User: The target is the thiamine biosynthesis protein ThiS from Alteromonas.
Target sequence: MALVVSGKPLNYRLLRGARYVERTMQITVNDKVTEVVEGLSLKQLIEDLSVDENGLALAVNQQVINRTLWPQHALHADDQVTLFTVVAGG
Starting minibinder sequence: EVFTIFDPNGRPLAEARKDPNDPNYILVFYKGKLLARLHIVLVDPELEEYDVYDDGVFIAPLRKEQ

Folding the sequences together gives this model.
Amino acid sequence: MALVVSGKPLNYRLLRGARYVERTMQITVNDKVTEVVEGLSLKQLIEDLSVDENGLALAVNQQVINRTLWPQHALHADDQVTLFTVVAGG
Amino acid sequence: EVFTIFDPNGRPLAEARKDPNDPNYILVFYKGKLLARLHIVLVDPELEEYDVYDDGVFIAPLRKEQ
């Protein structure tokens, strides 16, 4: 399921068996413009992207956000999110 | 000394190097801009392996690319 909802007159989306009327916003994830539900948390973003949290670091607007804060950190329109893995290896 | 930092899909994304003003930190650069400054602790001097922390929270090991 995509984490992005179009800004058109609302198409219903099935999320856990329910239909939602959702507002979306644009953020950037590793330089890719990504549409997400307004108020999406960093934790939810990571889950929606299916990214492995092991070794993951995350910055919003050039500020690293500690993983313990991810569940409560709400994203805002035009946030620049950078996901990177700190494990070196090639 | 340069460390390669990867995106979650294993593609090169950024580069890191030790902070010239404080060797207990690495500086991560993305597209020429400072993205992050992370605390490191040397845990294996022969492998040049570090534990990396963000505000006291352990993130991952970091080791020189082979």

Model: Nothing here is measured: all structures and all effects on binding are a model's predictions.

User: What does V28M+L34Q do to the starting binder?

Model: Predicted affinity is much lower. In the starting design, binder Val28 only grazes target Phe84, and binder Leu34 only grazes target Gln62. The mutant has no reliable bound structure, which such faint contacts hardly explain. Both positions lie in strands, so the binder's own sheet may be disturbed, but neither substitution can be singled out.

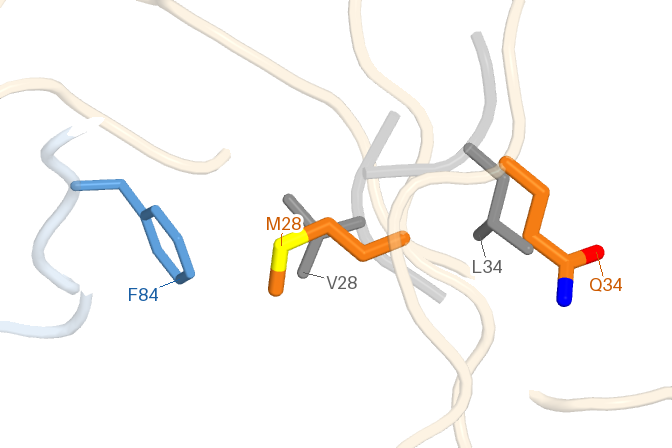
V28M+L34Q near target Phe84, with old side chains in gray, new ones in orange and target residues in blue. Only one of the repeated predictions is pictured each time, with dashes for its possible hydrogen bonds; the text follows the consensus of the predictions, so the two can differ.

User: What about Y30L+E65S?

Model: This mutant comes out behind the starting design in the prediction. Binder Tyr30 hydrogen-bonds to target Asp31 and rests against Asp31 and Thr82, while binder Glu65 touches target Gly89. The model cannot place the mutant with confidence. Leucine has no hydroxyl to offer Asp31, a plausible cost, though the serine may also contribute.

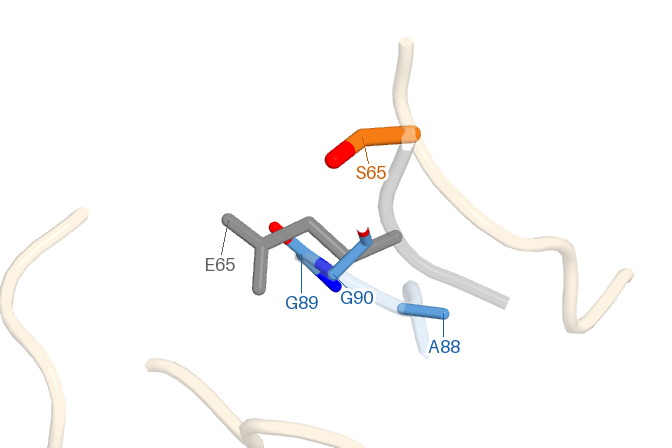
E65S with target Ala88, Gly89 and Gly90.

User: How does V52T fare?

Model: Computed binding goes down. Binder Val52, in a strand, lies against target Val86, whereas threonine makes no lasting contact. Other contacts shift, and binder Asp54 loses the hydrogen bond from its backbone to target Asn66. Threonine is about the size of valine, so the likely problem is a hydroxyl facing a nonpolar partner.

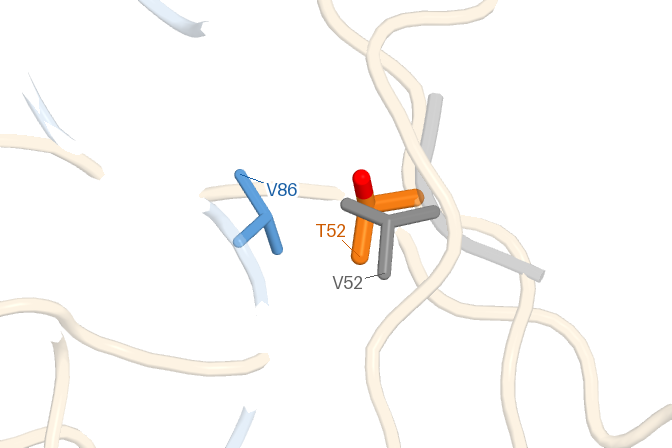
V52T beside target Val86.

User: And D54N, on the same strand?

Model: It is predicted to stabilize the complex, and becomes the current lead. Like the aspartate, binder Asn54 touches target Val64 and bonds to target Asn66 through its own backbone. Its side chain, however, switches from the backbone of Asn66 to that residue's side chain. A neutral amide, able to both donate and accept hydrogen bonds, may suit this spot better than a charge. The gain comes even though binder Val57 leaves target Arg67 and binder Ile59 leaves target Gly55.

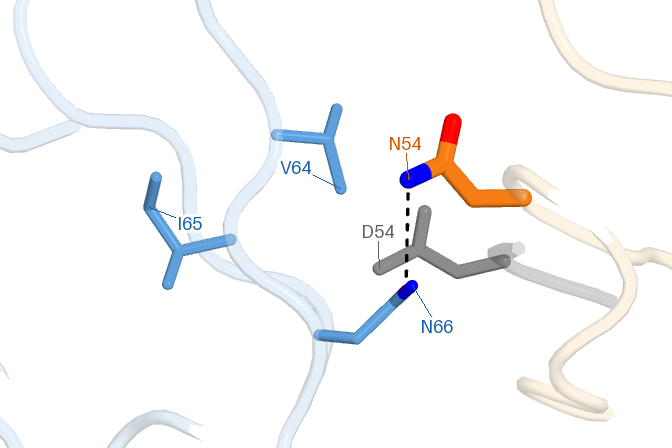
D54N with target Val64, Ile65 and Asn66.

User: What happens when D7M is added to the current lead?

Model: The substitution is predicted to be severely damaging. Binder Asp7 sits in a loop and merely brushes target Asn30, Leu83 and Thr85, as does methionine. Binder Leu13 loses target Asn30, and binder Glu65 gains a backbone bond to target Ala88. These changes do not account for so large a drop. Aspartate often braces turns, so its job may be to shape the binder's loop.

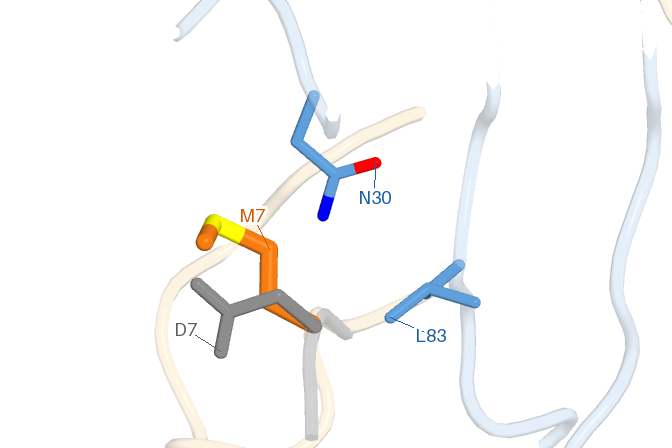
D7M near target Asn30 and Leu83.

User: What is the effect of L35V?

Model: Predicted affinity is lower than for the current lead. Binder Leu35 reaches from its strand into a patch formed by target Ala59, Thr82 and Phe84. Valine only skims Ala59, Thr82 and nearby residues, and loses Phe84. It is still hydrophobic but probably too short, and new contacts from binder Tyr30 to target Asn30 and binder Leu38 to target Val64 do not compensate.

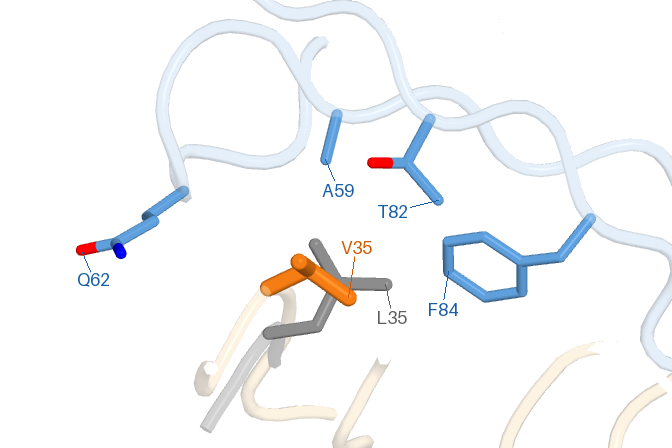
L35V with target Ala59, Gln62, Thr82 and Phe84.

User: How does Y30R+V57A compare?

Model: The pair is predicted to destabilize the complex. Binder Arg30 forms a salt bridge with target Asp31, replacing the tyrosine's hydrogen bond and its packing against Asp31 and Thr82. Binder Ala57 still touches target Asn66, as valine does. Binder Lys31 also stops nestling against target Asp31, and binder Ala60 leaves target Val86. This mutant alone cannot say which substitution is responsible.

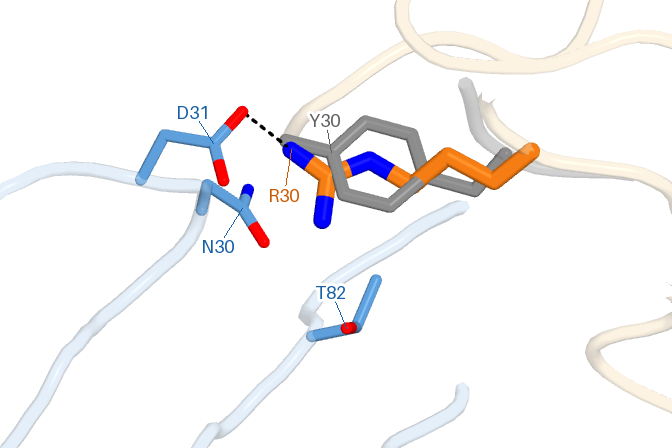
Y30R, from the double mutant, with target Asn30, Asp31 and Thr82.

User: And Y30R by itself?

Model: It also comes out behind the current lead in the prediction, so the arginine is enough to cause a loss. It forms the salt bridge to target Asp31 and this time keeps target Thr82. But binder Lys31 again loses its packing against Asp31, binder Leu35 loses target Ala59, and the backbone of binder Asn54 releases target Asn66. Tyrosine's rigid ring and hydroxyl seem to fit better than a flexible positive charge.

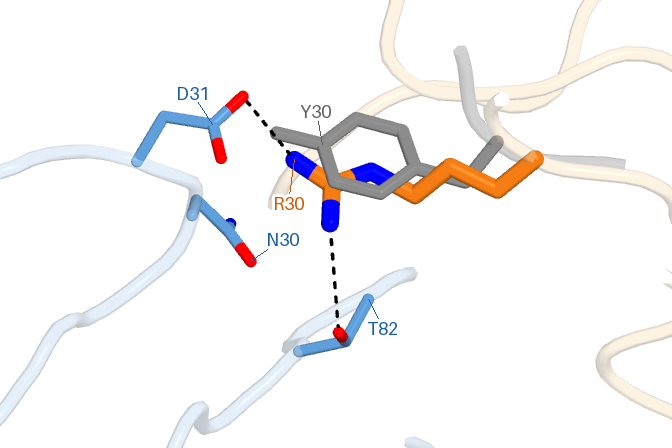
Y30R alone, with target Asn30, Asp31 and Thr82.

User: What does L13N do?

Model: Computed binding goes down. Binder Leu13, in a loop, covers target Asn30 and Phe84. Asparagine gives up both for a hydrogen bond to the backbone of target Leu83, while binder Arg63 picks up target Ala88. Covering the aromatic ring with a nonpolar side chain appears to be worth more than the new polar bond.

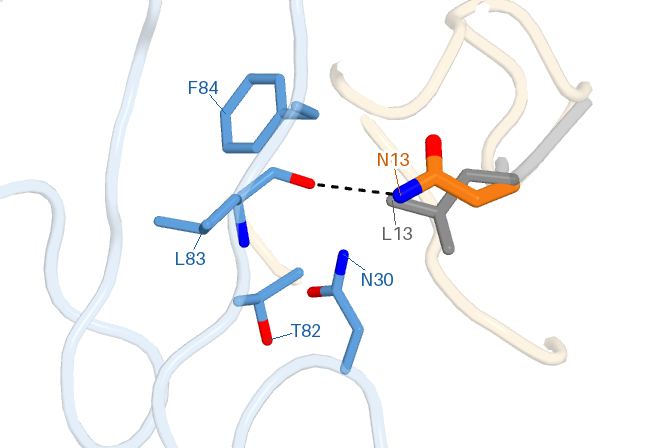
L13N with target Asn30, Thr82, Leu83 and Phe84.

User: What about L35Q+A60T?

Model: Predicted affinity is far lower. In the current lead, binder Leu35 fills the patch at target Ala59, Thr82 and Phe84, and binder Ala60 lies against target Gly55 and Val86. No trustworthy complex emerges for the mutant. A polar amide near Phe84 is a reasonable suspect, given that valine also does worse than leucine here, but the bulkier threonine could matter too.

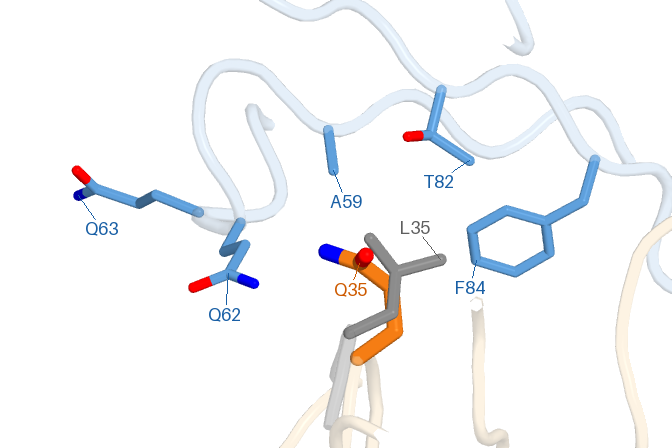
L35Q with target Ala59, Gln62, Gln63, Thr82 and Phe84.

User: How does D7L turn out?

Model: It is predicted to destabilize the complex strongly. Binder Asp7 has only glancing contact with target Asn30, Leu83 and Thr85, yet with leucine the model finds no convincing binding arrangement. Together with the methionine result, this suggests that the loop needs something aspartate provides and a hydrophobic side chain lacks.

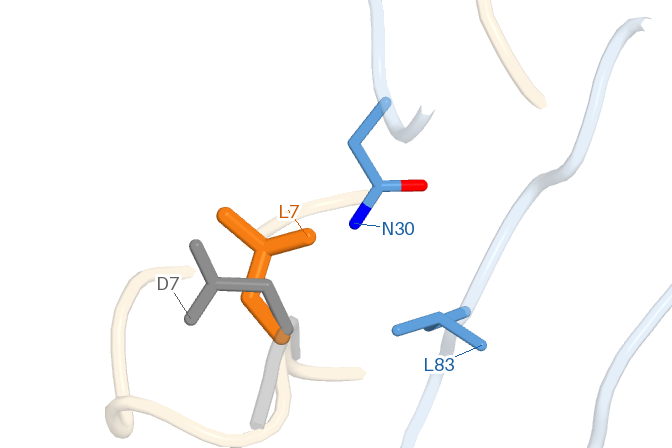
D7L near target Asn30 and Leu83.

User: What does T4Y+F6R give?

Model: This mutant comes out ahead in the prediction and becomes the current lead. Binder Thr4 has no stable contact, but Tyr4 pairs its backbone with that of target Val87. Binder Arg6 keeps the backbone bond that Phe6 makes with target Thr85. Binder Val2 now pairs with target Gly89, and binder Ile5 and Ile59 gain target Val86 and Val64, respectively. Meanwhile binder Asn54 loses its backbone bond to target Asn66, and binder Ala60 loses Val86.

The binder's first strand thus zips further along the target's last strand, which probably explains the gain. The contributions of tyrosine and arginine cannot be separated.

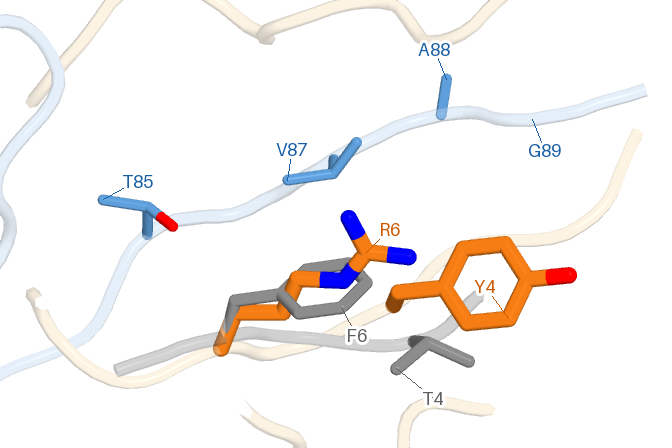
T4Y+F6R with target Thr85, Val87, Ala88 and Gly89.

User: And V2Q+L62S on top of that?

Model: The pair is predicted to be advantageous and is carried forward as the current lead. Binder Gln2 keeps valine's backbone bond to target Gly89. Binder Leu62 lies across target Val86, Val87 and Ala88, whereas Ser62 stays against Val86 and hydrogen-bonds to the backbone of Val86 and Ala88. Binder Phe3 and Val52 gain Val86, and binder Tyr50 gains Ala88, while binder Arg63 lets go of target Thr85 through Val87.

A small hydroxyl side chain may satisfy the target's exposed backbone and leave room for neighbors to close in, although the glutamine could share the credit.

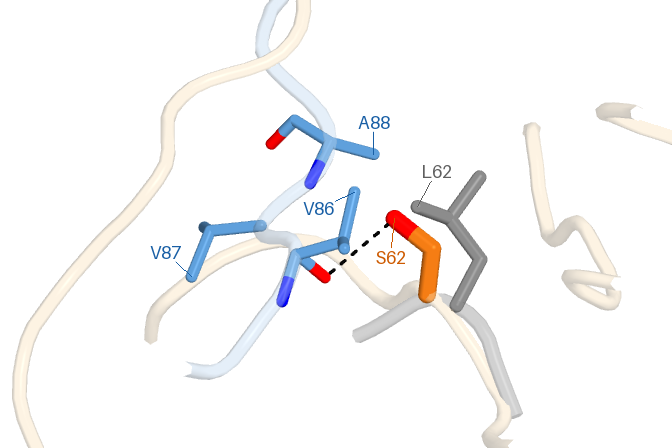
L62S with target Val86, Val87 and Ala88.

User: What is the outcome of E65V?

Model: It is predicted to be tolerated, with essentially no change, so the current lead keeps its glutamate. Either side chain at this binder loop position leans on target Val87, which suggests the contact does not depend on charge.

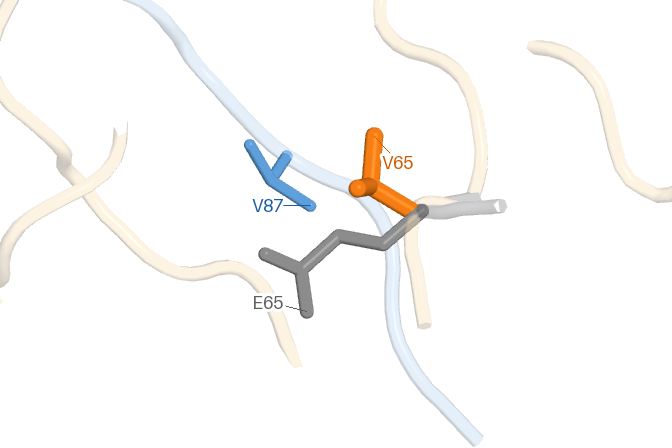
E65V beside target Val87.

User: What about F3M+D7I?

Model: Computed binding goes down sharply. Binder Phe3 covers target Val86 and Ala88, and binder Asp7 lightly touches target Asn30, Leu83 and Thr85. The mutant's position on the target is too uncertain to read contacts from. Other hydrophobic replacements for Asp7 are very costly on their own, so isoleucine could explain the result, leaving the effect of Met3 unknown.

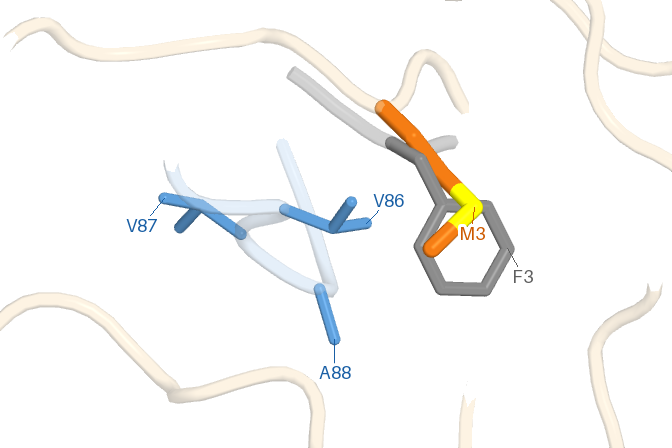
F3M with target Val86, Val87 and Ala88.

User: And F3A+Y30N?

Model: This mutant falls far behind the current lead in the prediction. Binder Ala3 only grazes target Val86 and Val87, losing the phenylalanine's hold on Val86 and Ala88. Binder Asn30 lacks the tyrosine's hydrogen bond to target Asp31 and scarcely reaches target Thr82. Binder Tyr4, Lys31 and Leu35 lose packing as well, and new contacts from binder Arg6 and Arg63 do not make up for it. Both replacements look too short, but their costs cannot be told apart.

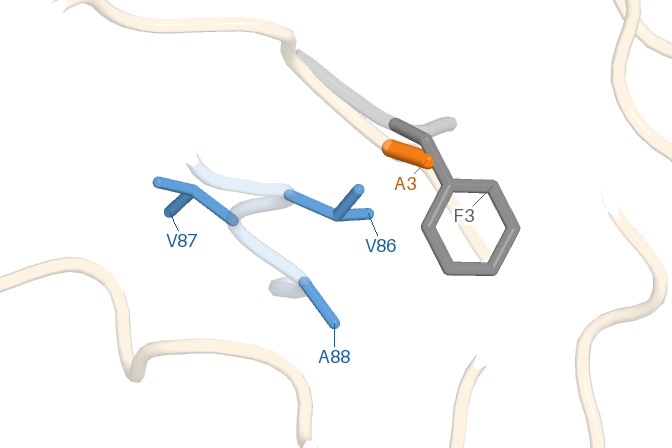
F3A with target Val86, Val87 and Ala88.

User: Which design is best overall, and what does this target want?

Model: The best carries V2Q+T4Y+F6R+D54N+L62S. Its predicted affinity is far higher than the starting design's, and its interface is modelled with confidence.
Final sequence: EQFYIRDPNGRPLAEARKDPNDPNYILVFYKGKLLARLHIVLVDPELEEYDVYNDGVFIAPSRKEQ

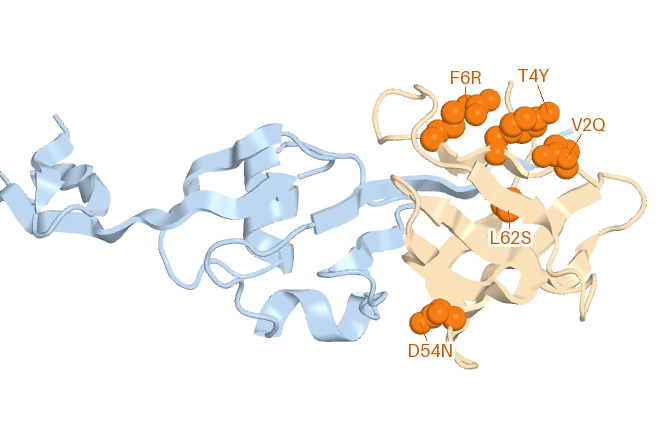
The whole final complex, with the target in pale blue, the binder in pale orange and the side chains that differ from the start as orange spheres.

The predictions favor a binder that pairs with the target's last strand and tail: binder Arg6, Tyr4 and Gln2 bond through their backbones to target Thr85, Val87 and Gly89. They also favor nonpolar cover, with binder Ile5, Leu13 and Leu35 on target Phe84, and binder Phe3, Ile5 and Val52 on target Val86.

Around that core, the preferred design has tyrosine at binder position 30, hydrogen-bonded to target Asp31, beside a salt bridge from binder Lys31. Asparagine is favored over aspartate at binder position 54, next to target Val64. Serine at binder position 62 bonds to the target backbone, though its benefit is seen only alongside Gln2. Binder position 65 accepts glutamate or valine.

The predictions argue against polar side chains at binder positions 13 and 52, shortening Leu35, trading Tyr30 for arginine, and any hydrophobic replacement of Asp7, even though that residue hardly meets the target.